The target is a FimD/PapC C-terminal domain-containing protein from Gammaproteobacteria.

Target sequence: MKFETDQRRPFQLRAQRADGAPLPFGAEVKDENDRSVGFVGQASVLYLRAEQPPTALTVQLRDGRCHIAKPTLALDASPGVCR

Starting nanobody binder, numbered sequentially along the chain: QVQLVESGGGPVEAGGSLRLSCAASGRTSSLYAMAWFRQAPGKEREFLSVLFWAFNHTSIADSVKGRFTMSRDPAKITVYLQMNGLKPEDTAVYYCAATPRGKYVAVDDDDEVDDWGQGTQVTVSS

The two are predicted to dock like this:
């Protein structure tokens, strides 16, 4: 069996709200073009798949959205802050 | 609106296995996640697992990790819950749930779910 071309690349990062709280489990994550690129997993780790590294992320919240500008897409970096 | 039809429940002996299916139809083009919950008599509905559709990624609740696994057939827009090592305390009605993209979802919070199946009964005898 041969998979069709999947040009999406995996990225992961830790993230938190501005007050330090974890992001909601399962929340949808979008890139700078409003494309769905991932979700919030356990322990507030964002799991992303995108063709190019996102330059900004938006996380869907109950009362709106929060934004992570210029994220460092690595688990060992300081957590991204979603404002 | 997504319509969900569960199947595969029934009586099973303790230690046995069952595979539940949930087929989705209707407005499935914006499907974000599908999930399994269960509700035992006299208890609150319990989150079991979620599959994030576009990412084919699953997360399983700690209470059933190692015994239950979730998978999908994208051609049939169907998810499965494989249940092994069943115990009498697994006796419950099992529900399939679905959420669309663009909506806030704490995927493990049943108050946030809009689309449910009718449920399928699993009865585990000792």
């Amino acid at each position: 069996m041969k998979f069709e071309t999947d040009q999406r690349r995996p990225f992961q990062l830790r993230a938190q709200r501005a007050d330090g709280a974890p992001l909601p489990f399962g929340a949808e994550v979008k890139d700078e073009n409003d494309r769905s690129v991932g979700f919030v997993g356990q322990a507030s780790v964002l799991y992303l798949r995108a063709e190019q590294p996102p330059t900004a992320l938006t996380v869907q919240l109950r009362d709106g959205r929060c934004h992570i500008a210029k994220p460092t897409l690595a688990l060992d970096a300081s957590p991204g802050v979603c404002r | 609106q997504v319509q969900l039809v569960e199947s595969g429940g029934g009586p099973v002996e303790a230690g046995g296995s069952l595979r539940l299916s949930c087929a989705a139809s209707g407005r499935t083009s914006s499907l974000y996640a599908m999930a399994w919950f269960r509700q035992a008599p006299g208890k609150e509905r319990e989150f079991l697992s979620v599959l994030f559709w576009a990412f084919n990624h699953t997360s399983i609740a700690d209470s059933v990790k190692g015994r239950f696994t979730m998978s999908r057939d994208p051609a049939k827009i169907t998810v499965y819950l494989q249940m092994n090592g069943l115990k009498p305390e697994d006796t419950a009605v099992y529900y399939c749930a679905a959420t669309p993209r663009g909506k806030y979802v704490a995927v493990d919070d049943d108050d946030e779910v809009d689309d449910w199946g009718q449920g399928t009964q699993v009865t585990v005898s000792s």

Every structure here is computed, and every statement about binding is inferred from those models rather than measured.

Q: What does F52->L/S59->G/V107->L/D108->M do to the starting binder?

A: Predicted affinity falls. The binder shifts its pose, with L52 lying against target F25, G26 and F39, and M108 taking over D108's contact with target F25. However, G59 only grazes F25 and L107 loses its hold on the target. A new backbone hydrogen bond from binder I60 to target Q42 apparently cannot offset these losses and looser packing at binder Y32 and F55. The starting design remains the parent.

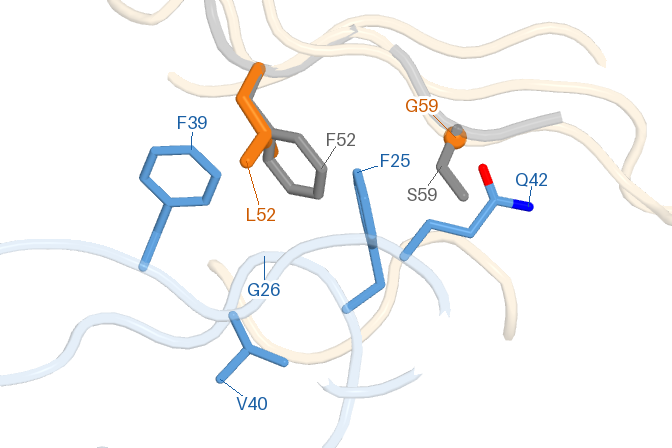
F52->L and S59->G near target F25, F39 and Q42, with the old binder laid onto the new pose, old side chains gray, new ones orange and target residues blue. In every panel, a dashed line is a polar contact in that particular model; the text follows the consensus of the predictions, so the two can differ.

Q: How does the variant F52->N/R101->Y/Y104->L/D108->Y fare?

A: Predicted affinity falls sharply, and the model cannot place the binder reliably. In the parent, F52 rests on target G26 and F39, and Y104 on target P24, L61 and R62. Removing both rings plausibly costs much of the nonpolar contact, though the two new tyrosines may share the blame.

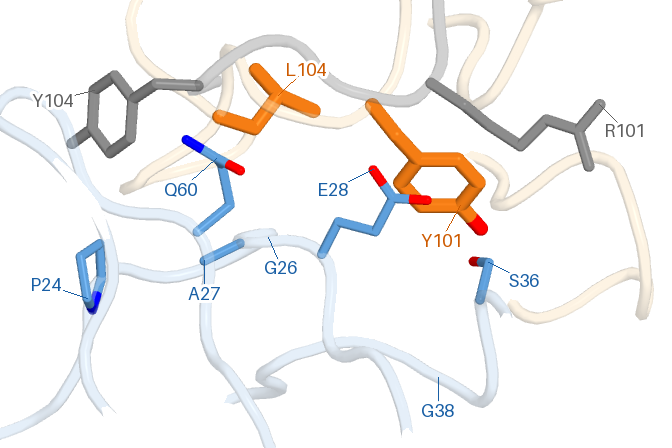
Y104->L and R101->Y near target P24, E28 and Q60, with the variant laid onto the parent's pose.

Q: What happens with Y32->F/A54->L/R101->W/A106->F?

A: This variant has lower predicted affinity. Without its hydroxyl, binder F32 gives up hydrogen bonds to the backbone of target G26, A27 and E28 and leans on G26 and F39. L54 loses the backbone hydrogen bond that A54 makes to target R8. W101 meets target E28 and S36, and F106 reaches target P24 and R62, but the added bulk brings no net gain.

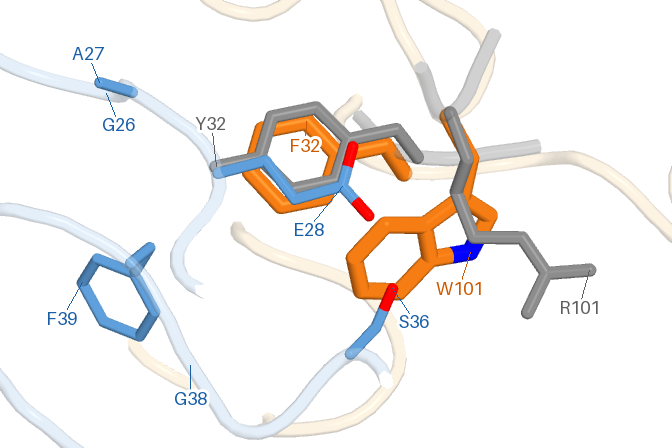
Y32->F and R101->W beside target G26, E28, S36 and F39.

Q: What comes of Y32->D/A54->S/R101->N/E112->D?

A: A steep fall in predicted affinity follows, with no dependable model of the complex. The parent's Y32 and R101 both lie against target E28. Putting a negative charge at binder position 32 while removing the positive one at 101 probably suits that acidic neighbor poorly, although no single change is isolated.

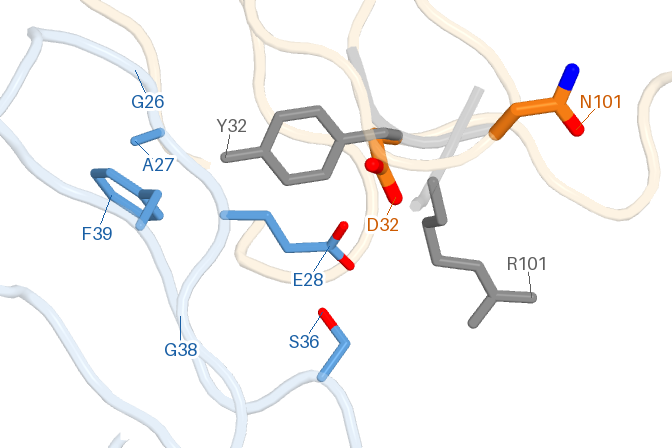
Y32->D and R101->N near target G26, A27 and E28, with the variant laid onto the parent's pose.

Q: What is the effect of F52->L/S59->T?

A: Predicted affinity falls a long way, and the binder's placement becomes uncertain. Leucine lacks the flat face that binder F52 presents to target G26 and F39, while threonine adds a branch where binder S59 meets target F25. Either could spoil a close fit.

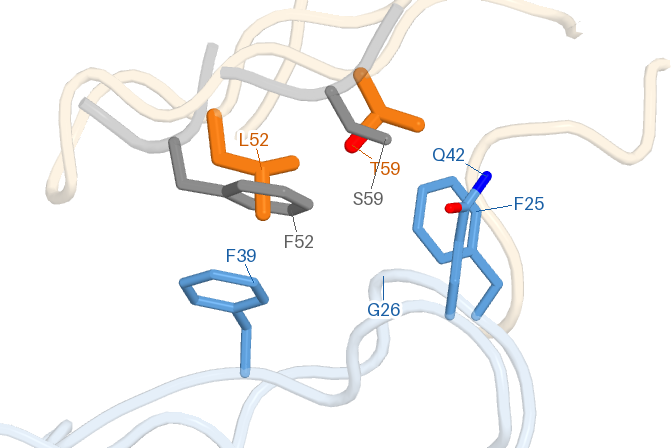
F52->L and S59->T near target F25, G26 and F39.

Q: How does H57->L/Y104->R compare with the parent?

A: It falls behind in predicted affinity and yields no trustworthy pose. Binder H57 sits against the rings of target F39 and Y47, a fit that leucine may not reproduce. Arginine at binder position 104 would also bring a positive charge toward target R62, where the parent has an uncharged ring.

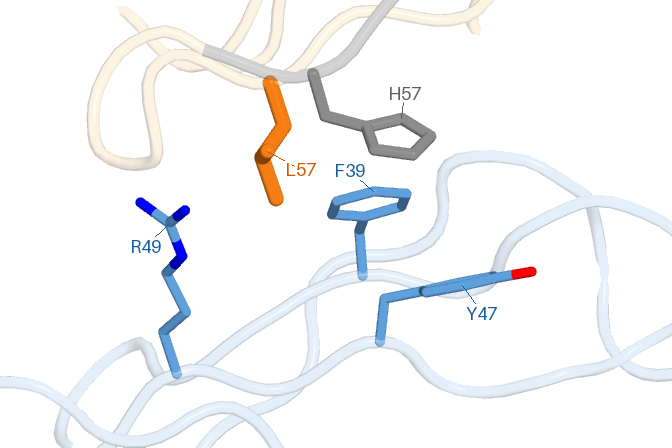
H57->L beside target F39, Y47 and R49.

Q: What about V50->T/S59->D/G102->M/V105->I?

A: Predicted affinity drops heavily, and no convincing complex emerges. Binder V50 and S59 both touch target F25, so a new hydroxyl and a new charge there probably make poor company for its nonpolar ring. Methionine may also disturb the CDR3 loop where the backbone of binder G102 hydrogen-bonds to target E28.

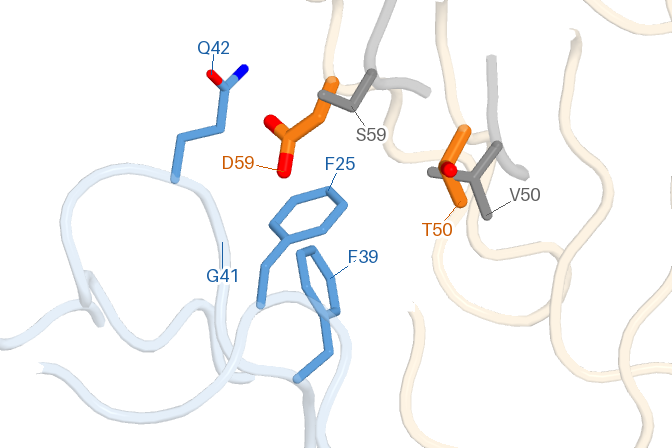
S59->D and V50->T near target F25, F39 and Q42.

Q: What does Y32->F/A54->R do?

A: Predicted affinity rises, and this variant becomes the parent. Binder F32 trades the tyrosine's hydrogen bonds for ring contact with target F39 while staying against target E28, so the hydroxyl appears dispensable. R54 keeps the backbone hydrogen bond to target R8. F32 also appears in an earlier variant that loses ground, so its companions matter, and neither change can claim the gain alone.

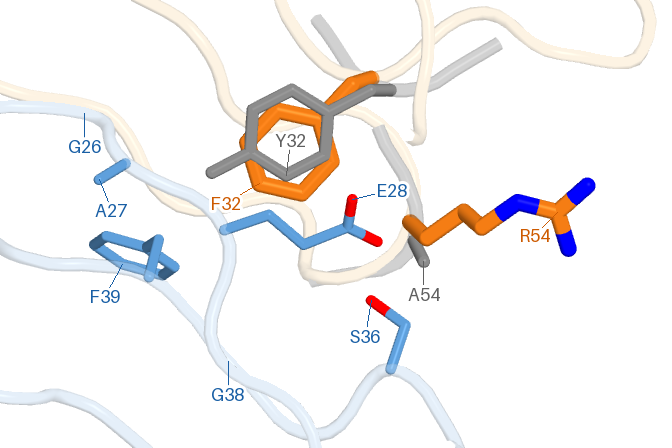
Y32->F and A54->R, shown with target G26, E28 and F39.

Q: How does the binder respond to R101->G?

A: Predicted affinity holds about level, and the parent is kept. Binder R101 now only brushes target E28, as does the glycine, so the long side chain seems to contribute little. Binder F32, Y104 and V107 lose contacts with target F39, Q60 and F25 respectively, without an evident cost.

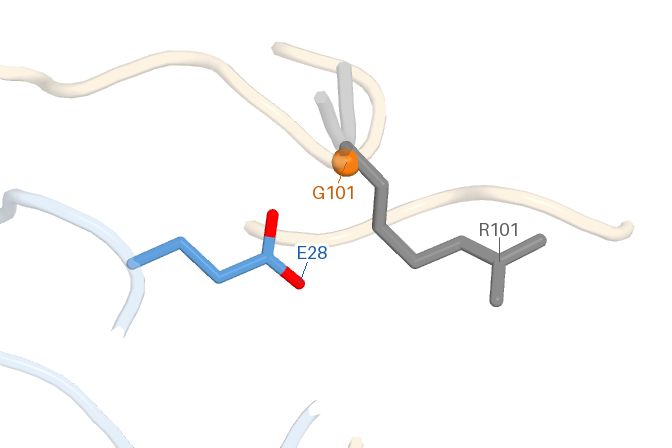
R101->G next to target E28.

Q: Where does S59->G/Y104->F leave the design?

A: Its predicted affinity falls. Glycine gives up binder S59's contact with target F25. F104 still covers target P24, L61 and R62 but no longer reaches Q60, suggesting a use for the tyrosine hydroxyl. A new salt bridge between binder D109 and target R62 does not make up the difference.

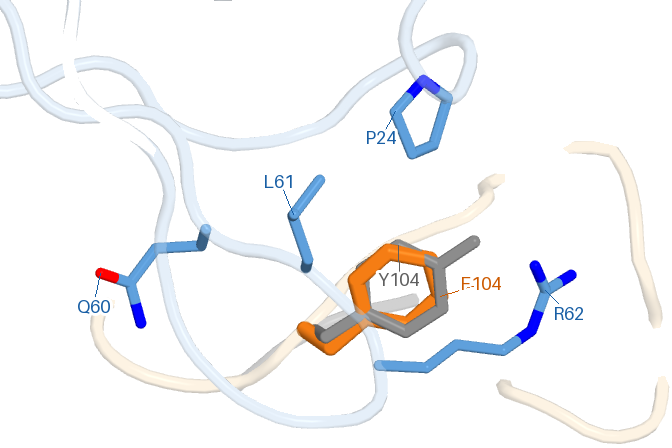
Y104->F beside target P24, Q60, L61 and R62.

Q: What follows from F55->L?

A: This one change brings a large fall in predicted affinity and leaves the pose unresolved. Binder F55, in CDR2, spreads across target V37, G38, F39 and R49. Leucine is also hydrophobic, so the loss probably reflects shape: a broad ring can lie over the exposed backbone at a glycine as a short, branched side chain cannot.

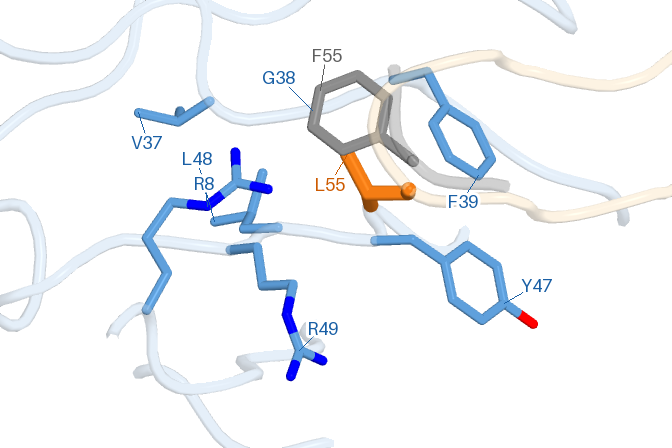
F55->L beside target V37, G38, F39 and R49.

Q: How does F52->W/H57->W turn out?

A: Predicted affinity falls far below the parent's. Both tryptophans keep the old partners, W52 on target G26 and F39 and W57 on target F39 and Y47, and W52 also reaches target F25. Yet binder F47 and S59 lose touch with F25, which suggests that the larger rings prop neighboring surfaces apart.

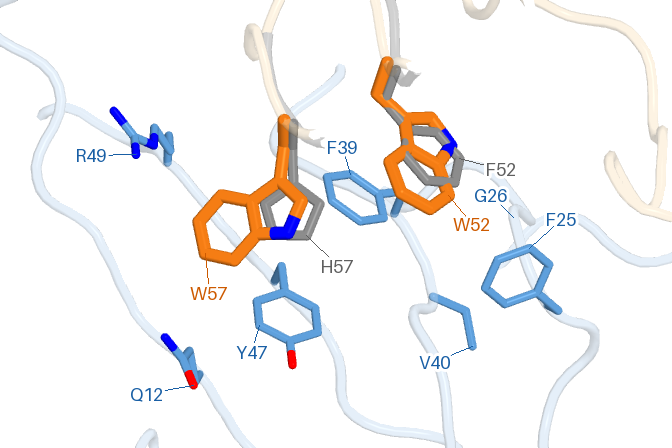
F52->W and H57->W near target F25, G26, F39 and Y47.

Q: What is the result of F32->Y/F52->Q/S59->Q/V107->I?

A: The variant suffers a major fall in predicted affinity and has no reliable pose. Y32 simply restores the starting residue, so suspicion rests more on the other changes. Glutamine replaces the binder ring that lies on target G26 and F39, while Q59 and I107 both add bulk beside target F25.

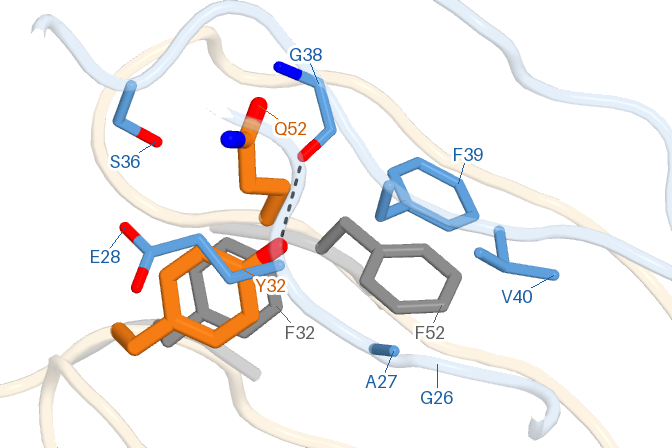
F32->Y and F52->Q near target G26, E28 and F39.

Q: What does T99->H do?

A: It raises predicted affinity and is carried into the new parent. Neither threonine nor histidine at this CDR3 position of the binder makes a lasting contact with the target, so the contacts do not explain the gain. An influence on the loop's shape is possible but unproven.

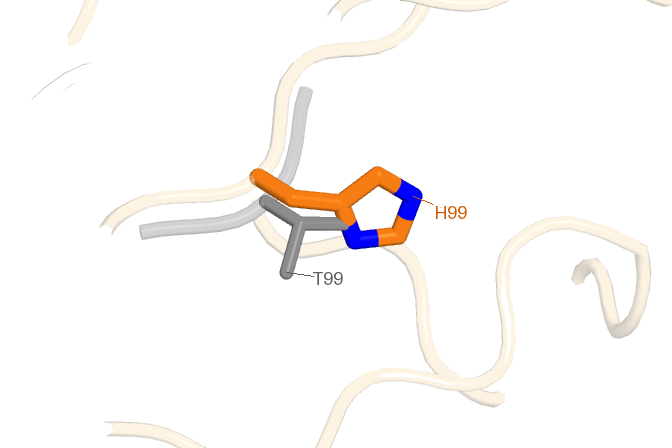
T99->H, with no target residue close enough to be drawn.

Q: How does F32->L/F55->L perform?

A: Predicted affinity falls steeply. Binder L32 loses the ring's contacts with target E28 and F39 and only skims G26. L55 still meets target G38, F39 and R49 but misses V37, and binder S59 comes away from target F25. As F55->L is costly by itself, the share due to L32 is unclear.

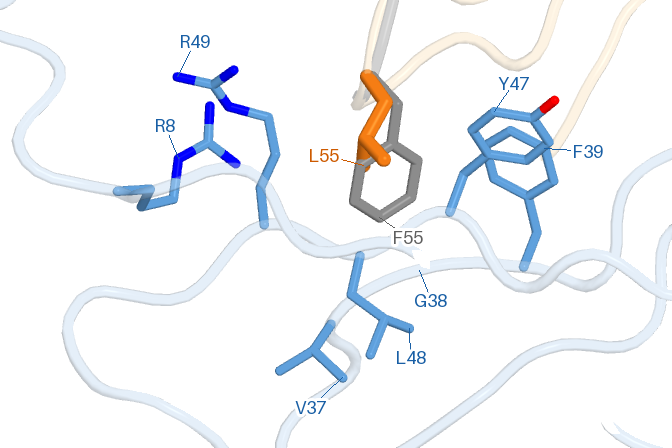
F55->L among target V37, G38, F39 and R49.

Q: What happens with R54->D/Y104->W?

A: There is a fall in predicted affinity. In this parent, binder R54 sits near the like charge of target R8, and aspartate removes that pairing while making a backbone hydrogen bond to R8. Meanwhile, W104 keeps target Q60, L61 and R62 but loses P24. Any relief from repulsion may be outweighed by the larger ring's poorer fit.

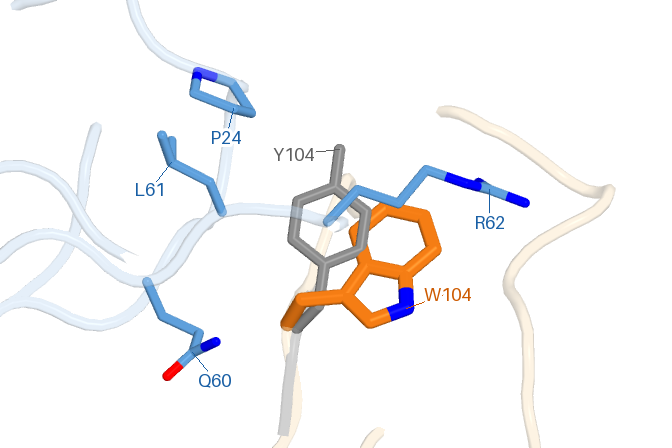
Y104->W beside target P24, Q60, L61 and R62.

Q: How does F32->A/R54->H/G102->T/V105->R compare?

A: Predicted affinity is much lower. Binder A32, H54 and T102 all lack sustained target contact, which removes the ring against target E28 and F39 and the backbone hydrogen bond from G102 to E28. R105 also loses V105's packing on target G26 and its backbone pairing with A27. The variant seems to loosen its grip along this whole strand.

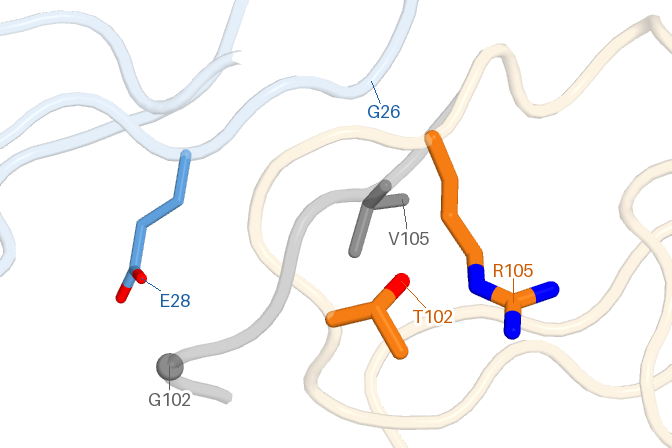
V105->R and G102->T near target G26 and E28.

Q: What comes of S29->D/R101->S/V105->A/E112->D?

A: Predicted affinity rises, making this variant the parent. Binder S101 hydrogen-bonds to target E28, which the arginine hardly reaches, and the shorter D112 preserves the salt bridge to target R62. A105 only grazes target F25, G26 and A27, giving up the valine's firmer contacts, and D29 makes no steady contact. The serine's bond is a plausible source of the gain, but it is not tested alone.

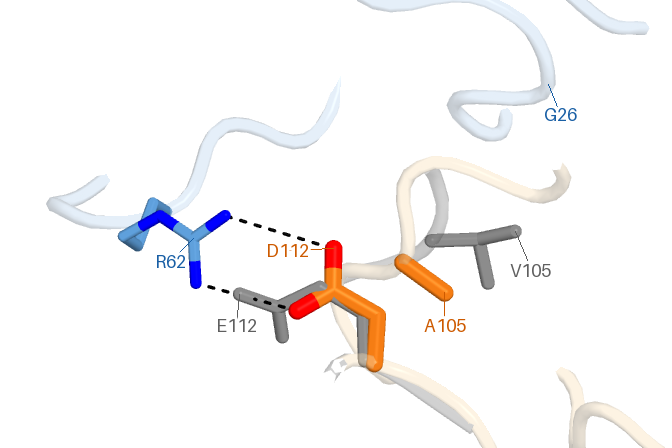
V105->A and E112->D near target G26 and R62.

Q: What is the effect of R54->D/H57->I/S101->G/K103->R?

A: Predicted affinity falls sharply. Binder D54 forms a salt bridge with target R8, and F55 gains a backbone hydrogen bond to target R49. Against that, I57 loses target Y47, G101 loses the hydrogen bond to target E28, and R103 makes only glancing contact. Binder Y104 also lets go of target Q60, and V107 loses its backbone bond to target F25. These scattered losses apparently outweigh the new bonds, and the parent stays.

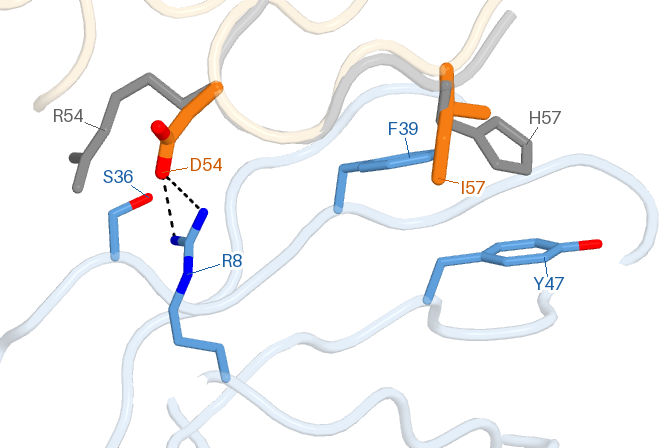
H57->I and R54->D near target R8, F39 and Y47.

The best design overall carries S29->D/Y32->F/A54->R/T99->H/R101->S/V105->A/E112->D. Its predicted affinity is far above that of the start, and its interface is modelled with confidence.

Final sequence: QVQLVESGGGPVEAGGSLRLSCAASGRTDSLFAMAWFRQAPGKEREFLSVLFWRFNHTSIADSVKGRFTMSRDPAKITVYLQMNGLKPEDTAVYYCAAHPSGKYAAVDDDDDVDDWGQGTQVTVSS

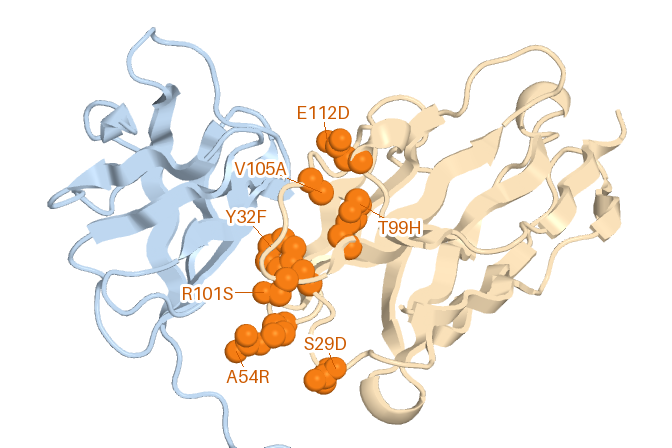
The final complex, with the target pale blue, the binder pale orange and side chains that differ from the start shown as orange spheres.

Q: What does this target want from a binder?

A: The predictions favor a close fit around target F25 and F39. Binder F47, V50, S59, V107 and D108 surround F25, with V107 also pairing with its backbone, while the rings of binder F32, F52, F55 and H57 gather around F39. Phenylalanine at 55 has the most direct support, since leucine alone sharply lowers predicted affinity. Every variant that replaces F52, H57, S59 or Y104 also loses ground, though always with other changes present. Tyrosine at 104 appears well sized to span target P24, Q60, L61 and R62.

At the polar contacts, the favored design has a small hydrogen-bonding side chain at binder 101 and glycine at 102 for target E28, an acidic residue at 112 for target R62, and a backbone hydrogen bond from 54 to target R8. Histidine at binder 99 is favored for reasons the contacts leave open.

The predictions argue against swapping the binder's interface rings for aliphatic or polar side chains, enlarging them to tryptophan, or adding bulk or charge around target F25. A new salt bridge is not expected to rescue a design that gives up its existing fit.